Client: My target is an RHS repeat domain-containing protein from Pseudomonas: QGKLTSCFGYDAMGRKAWQFASTLPADKLSQVHNTGVNTSLLVAHAYNPIHRRYQYDPAGELVRTLDKLRGEIKYEYEANGQLRSRDTGSLVGSEEFRYDAAANRLDLNAQQFAKVKDNRIKQWRDQEYRYDPWGNLIEKRSGHSKLQSFSYDCENRLVRAETLVNGKLESQGEYRYDSLGRRVAKQAEINGELEQKRFLWQGLRMLREETPGQNTLYLYEPGSYAPLARVDQVEGEGQKLYYFHTDQIGTPWELTDSEGEIVWQATYRSWGAVE

My starting design is a 70-residue minibinder: GESFAEILRHLRQIADFSPADDAIWIIHLAYDLLRQRGGTPENEEDFEAFMQSVLVVSGVLDLEAARRRR

Predicted starting complex, target first:
């Protein structure tokens, strides 16, 4: 049987209030529930590699996350609902993220895409964007050294991308889609390394990913697009099972193996930290 | 103004080749926008499809690529 059990708690409004993943036997899991997730001794124990708590204001906005891996994160919002600040912890104090200094973010947030159809993001952080007359992104410059170019079919779907680093071709890729616009194939060359992927969809959920030596099956929570697990079948090897650990909206933050070890985690420091 | 679906189309193009951390942030930005507009069934369906598309396109689900960044 699997060595890691995920447990979730919800508030009276049905919003995720806490989650943890534990190696504790089932009879001891009720002890974690009953003593509350604020008990640092139980939460910090090696049995619980994953533990997150979520707090919301009366308007329903997330105002605080307490995360074993990342510490305490506090959020403040403008009156219009836009994120104003993110305080990442007790060690270094608060970090504020300003919309005027992030004019590129203000072009994303403050100019409101809904108000001007042709007013696209032109700059975000160290990145600059250019568009064709149909509104498709055709060029993305990242800093001084990286240039990406993009081509589209008559349905405005990305079919080709090229990346230059310091003027040299680093990668190129081609993409195919089904009649519903879902990406079904990718063929790319990155620094001389060939990557071929096919994607099989079930409705709006990506079910399976196939490469020449590995197939991956994705499992989802019932009634949700939040990924629950993946099963990797590597040619010549048995199946490997990995578990997703997602945040309150279903976005993956960690992946653990069948032994309960974290094999991937999202890096939080790059999220909107620019001023 | 511009429809929620059009905003998502623009964000998807940004996310297509963004690093995984930026793509996750873009998903959260789109979620904030969904809440601002009031989550009608139509807008919630559009957001869920957007999230799946970004997760596939951005390579957030690509474990091997994520390991290489370490």

Where does it sit?

Consultant: Across a site built largely from strands and their connecting loops. Binder helix 1 meets target I121, N136 and F150, while helix 2 lies against target I249 and W271. Helix 3 covers a hydrophobic patch around target W201 and M206, and helix 4 reaches target Y242 and W264. All structures and binding outcomes here are computed rather than measured.

Client: Would you expect R35F to loosen this binder's hold on the target?

Consultant: Yes, it is predicted to loosen. R35, in helix 2, forms a salt bridge with target E61 and a hydrogen bond to the backbone of target G60. A phenyl ring can do neither, which may explain the loss, though the mutant cannot be placed reliably. The start remains our working design.

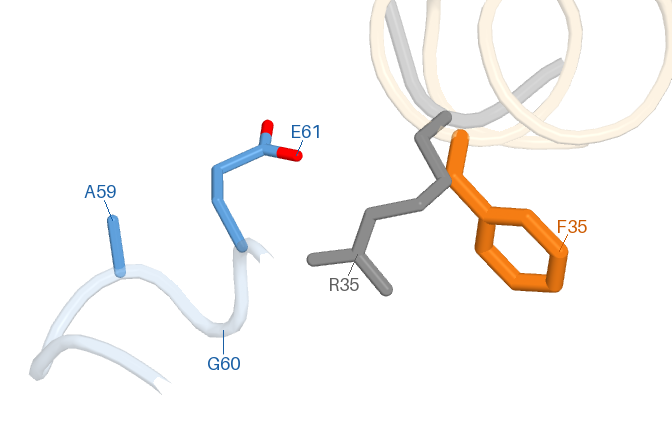
R35F is overlaid on the earlier pose near target A59, G60 and E61, with the old side chain gray, the new one orange and target residues blue. Only one of the repeated predictions is pictured each time, with dashes for its possible hydrogen bonds; a bond that most other predictions lack is treated as absent in the text.

Client: Say whether E2N with Q13E raises binding.

Consultant: It doesn't; predicted binding falls sharply. Binder E2, in a loop, has no stable contact, but Q13 in helix 1 hydrogen-bonds to target N136 and the L137 backbone. Glutamate removes a hydrogen-bond donor and adds a charge. That is a plausible cause, but two mutations and an uncertain pose leave it open. Neither is kept.

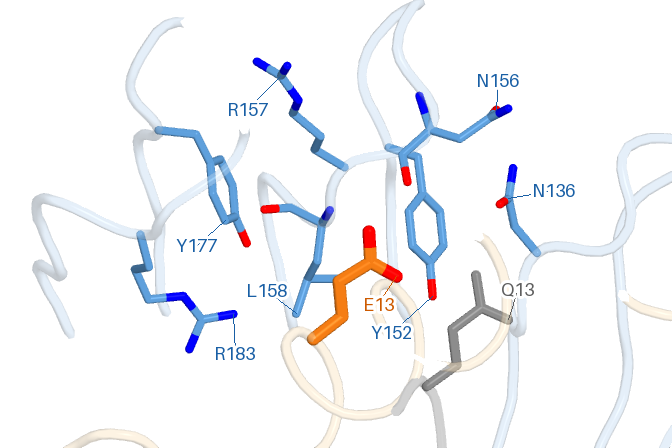
Q13E is overlaid on the earlier pose near target N136, Y152 and N156.

Client: State whether F17W with V56F is favourable or unfavourable for binding.

Consultant: Favourable, in the prediction, and both enter the working design. In helix 1, W17 retains target F150 and L158 and adds A161, Y175 and a backbone hydrogen bond with K140. In helix 3, F56 retains target M206 but trades F199 and W201 for Y218 and P227. Either larger side chain may fill hydrophobic space better.

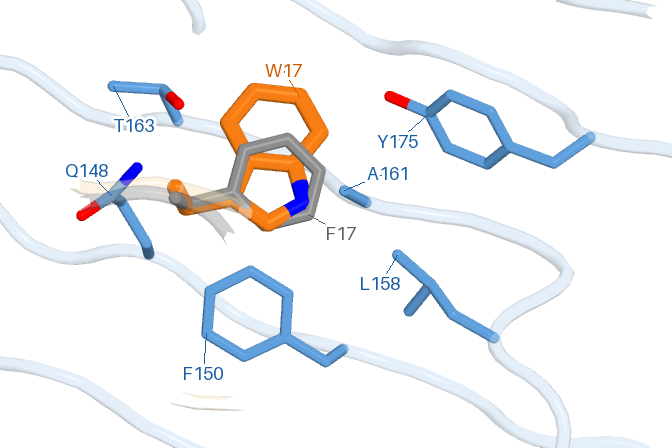
F17W is shown beside target F150, L158, A161 and Y175.

Client: What is your best estimate: does F56S strengthen, weaken or preserve binding?

Consultant: It weakens it greatly, by this prediction, so F56 stays. Serine is probably too small and polar to replace the ring against target M206, Y218 and P227, and no dependable pose emerges.

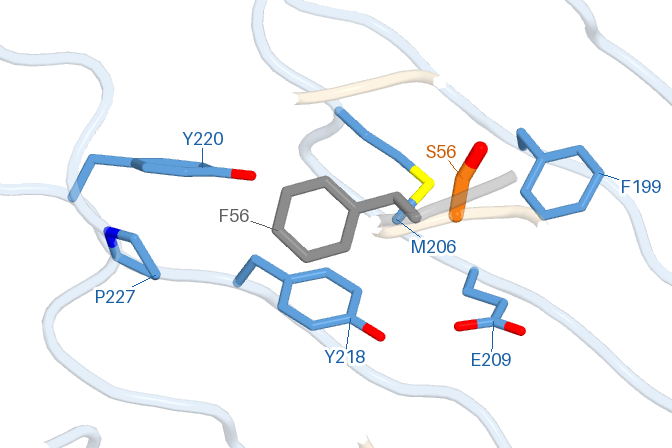
F56S is shown with target M206, Y218 and P227.

Client: Suppose E2H and F56W were present. Would this become a poorer binder?

Consultant: Yes, a far poorer one is predicted, and both are dropped. In the working design, E2 now pairs with target R120. Histidine would give up that salt bridge, while tryptophan may crowd the space that binder F56 fills. With the mutant's placement unresolved, either could be responsible.

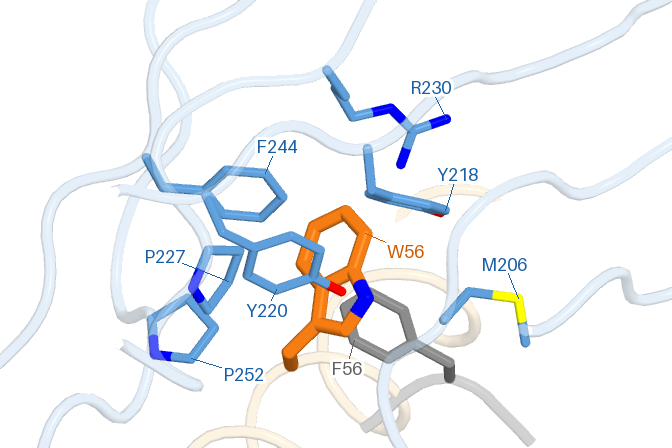
F56W is overlaid on the earlier pose among target M206, Y218 and P227.

Client: Would you expect D32M with L63F to loosen the hold?

Consultant: Yes, the modelled hold loosens greatly, so the pair is set aside. D32 in helix 2 only grazes target Y77 and L83, while L63 in helix 4 rests against target R230, Y242, L255 and W264. The mutant has no trustworthy pose, and these contacts don't reveal which mutation hurts.

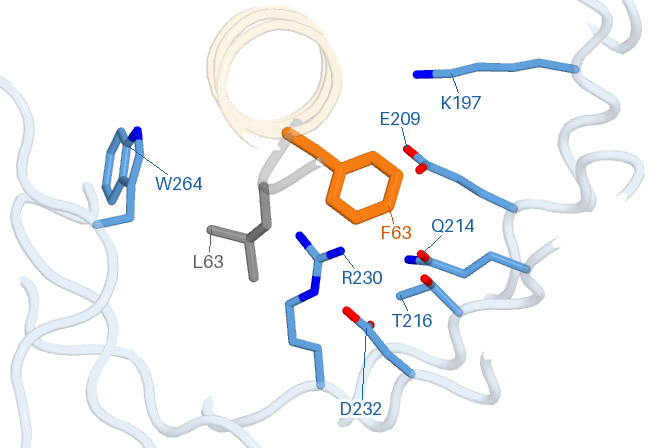
L63F is overlaid on the earlier pose near target R230, D232 and W264.

Client: Say whether E64D raises binding.

Consultant: It does, as computed, and D64 joins the working design. E64 in helix 4 has no lasting contact, and the shorter aspartate only brushes target Q214. Binder D21 even loses a hydrogen bond to the backbone of target T267, so the contacts don't explain the gain.

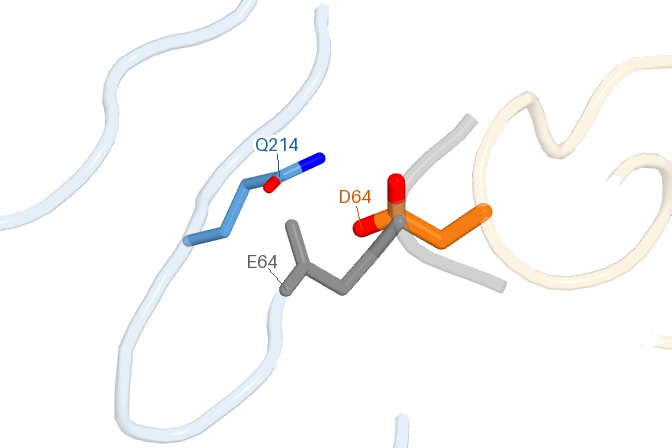
E64D is shown next to target Q214.

Client: Is H28W with A66V favourable or unfavourable?

Consultant: Unfavourable, by prediction, so neither stays. In helix 2, W28 preserves histidine's contacts with target D247 and I249 and adds L62 and Y75. In helix 4, V66 loses alanine's faint touch on target W264. Binder W25 also parts from target Y268, and binder D62 loses its salt bridge with target K197. Losses elsewhere may outweigh the extra local packing.

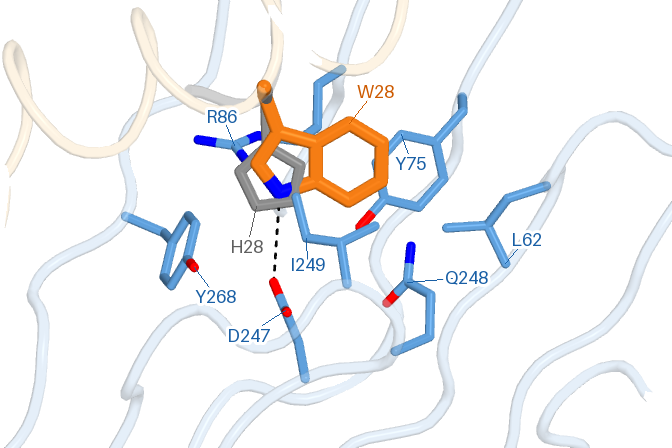
H28W is shown with target L62, Y75, D247 and I249.

Client: Could you estimate whether D16E with W17F strengthens, weakens or preserves binding?

Consultant: Strengthens, by this computed estimate, and both helix 1 mutations carry forward. Binder E16 keeps the salt bridge with target R183, while the restored F17 holds target F150 and A161 and exchanges Y175 for L158. Binder R9 gains a hydrogen bond to the backbone of target W134. Glutamate's longer reach may let the helix settle better, though this pair cannot assign credit.

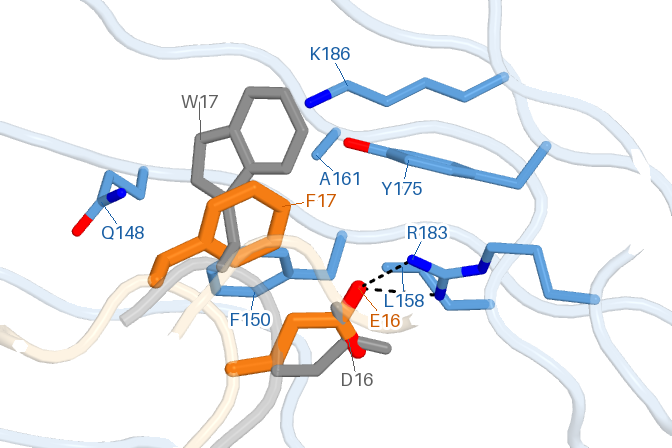
W17F and D16E are shown with target F150, L158, A161 and R183.

Client: Suppose H10D and I24L were present. Would binding be poorer?

Consultant: Yes, it is predicted to be poorer, and the working design stands. H10 in helix 1 lies against target R120, I121 and Y131 and hydrogen-bonds to the I121 backbone; aspartate retains only Y131. In helix 2, L24 adds target P252 to T251 and W264. The binder shifts, and its Q13 loses the hydrogen bond to target N136, suggesting a less secure helix 1.

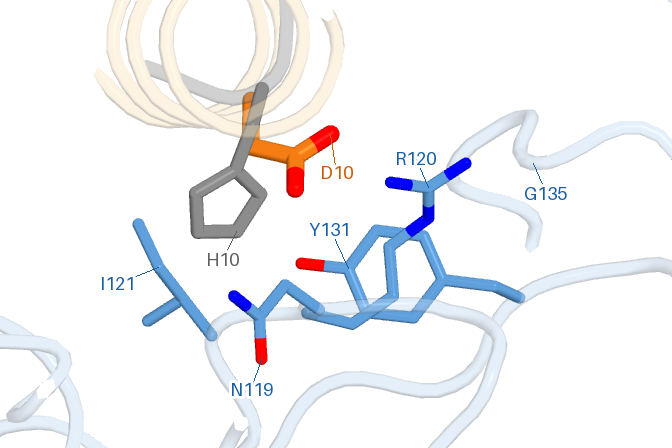
H10D is shown beside target R120, I121 and Y131.

Client: Would you expect V57L with L63F to loosen the hold?

Consultant: No, the predicted hold tightens, and both are adopted. L57 in helix 3 touches target R183, F199 and W201, as valine does, but loses a backbone hydrogen bond to R183. Binder L63 by now touches only target L255, whereas F63 also reaches R230, Y242, V263 and W264 in a shifted pose. That broader packing may help. Since L63F also appears in the poorer mutant with D32M, its partner mutation or the surrounding design evidently matters.

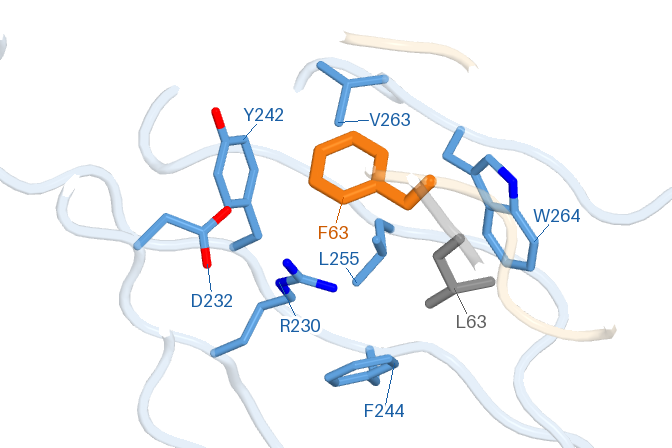
L63F is shown among target R230, Y242, L255, V263 and W264.

Client: Say whether E16D alone raises binding.

Consultant: It doesn't; it lowers predicted binding, so E16 stays. Aspartate loses the salt bridge with target R183, and its backbone hydrogen bond to target K140 and gains elsewhere apparently don't compensate. Binder D16 does reach R183 in earlier designs, so the need for length probably depends on the pose.

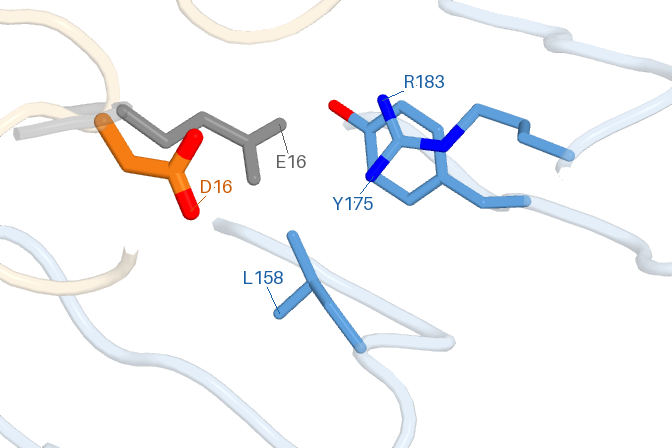
E16D is shown with target L158, Y175 and R183.

Client: State whether Q13L with E16D is favourable or unfavourable.

Consultant: Strongly unfavourable, as modelled, and neither is kept. The drop exceeds that for E16D alone, which implicates Q13L. There is no reliable pose, but leucine's side chain cannot reproduce glutamine's hydrogen bonds to target N136 and the L137 backbone.

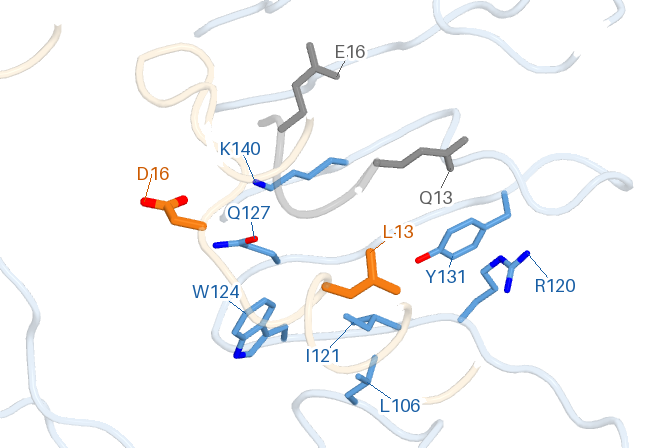
Q13L and E16D are overlaid on the earlier pose, with target I121, W124, Y131 and K140 drawn.

Client: Your best estimate for F47R with F63D: is binding strengthened, weakened or preserved?

Consultant: Greatly weakened, by this prediction, so both phenylalanines remain. F47 in helix 3 leans on target Y225, whereas arginine merely skims target I249. Binder D63 loses the ring's whole contact patch around target Y242 and W264, and the pose moves. Charges probably suit these packing positions poorly, though their effects aren't separated.

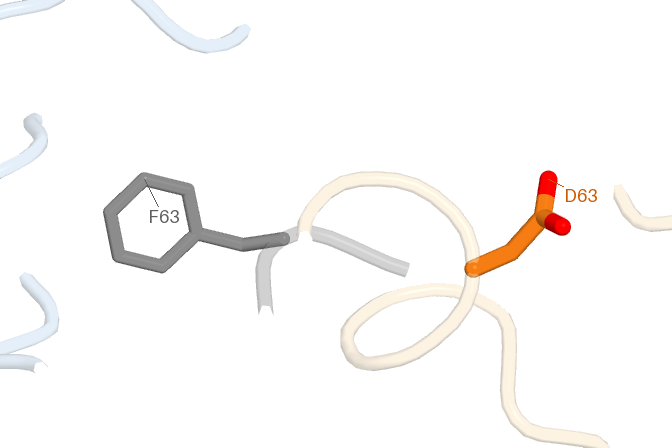
F63D is shown with the old binder overlaid on the new pose and no target residue close enough to draw.

Client: Suppose Q13Y and L33Y were present. Would this be a poorer binder?

Consultant: Yes, a much poorer one is expected, and both are discarded. Position 33 in helix 2 has no stable target contact either way. Binder Y13 loses glutamine's contacts with target N136, L137 and Y152; the pose changes, and binder H10 and I14 also lose packing. Tyrosine may be too bulky for this polar site.

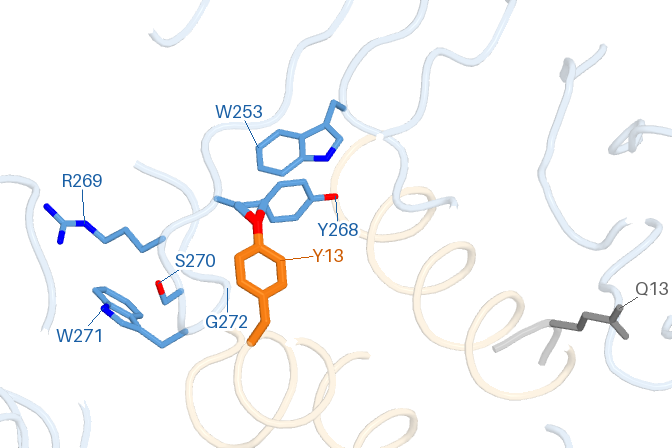
Q13Y is shown with the old binder overlaid on the new pose, near target W253, Y268 and W271.

Client: Would you expect E6Q with I14N to loosen the hold?

Consultant: Yes, it is predicted to loosen greatly, so the working design is unchanged. In helix 1, E6 hardly meets target R120, while I14 nestles against target W124, Y129 and L137. A polar asparagine on that hydrophobic surface is the likelier cause, but it isn't isolated and the mutant's pose is uncertain.

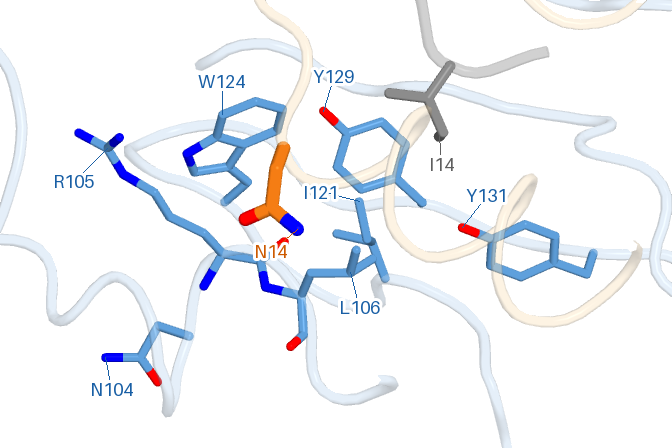
I14N is overlaid on the earlier pose near target I121, W124 and Y129.

Client: Which design comes out best overall?

Consultant: The one carrying D16E, V56F, V57L, L63F and E64D, with position 17 back at phenylalanine. It is predicted to bind far better than the start, with a confidently modelled interface: GESFAEILRHLRQIAEFSPADDAIWIIHLAYDLLRQRGGTPENEEDFEAFMQSVLFLSGVLDFDAARRRR

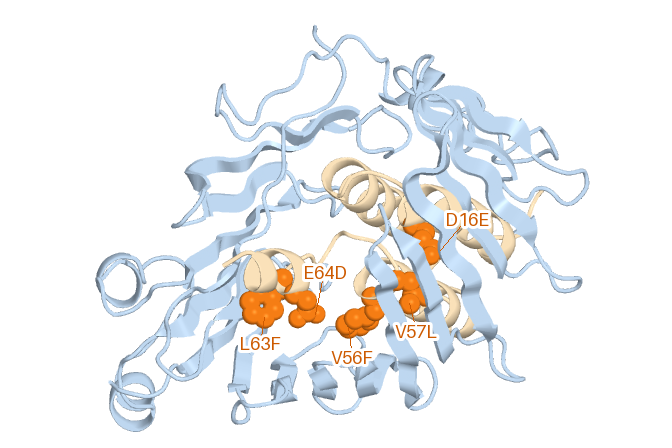
The final complex is shown with the target pale blue, the binder pale orange and side chains that differ from the start as orange spheres.

Client: What does this target want from a binder?

Consultant: The predictions favour well-sized hydrophobic side chains alongside specific polar contacts. On binder helix 1, that means H10 against target I121 and Y131, the Q13 amide bonding to target N136 and L137, and E16 reaching target R183. Binder I14 supplies aliphatic packing against target W124, and binder F17 an aromatic ring against target F150.

On helices 3 and 4, they favour binder F47 against target Y225, F56 against target M206 and Y218, L57 against target F199 and W201, and F63 against target Y242 and W264. Aspartate is preferred to glutamate at binder position 64, which in the final model bonds with target Q214 and R230.

They argue against phenylalanine at binder position 35, serine at 56 and shortening E16. With less certainty, because the mutations come paired, they also discourage replacing Q13, putting tryptophan at 28 or 56, introducing acid or base at 47 or 63, and placing aspartate at 10 or asparagine at 14.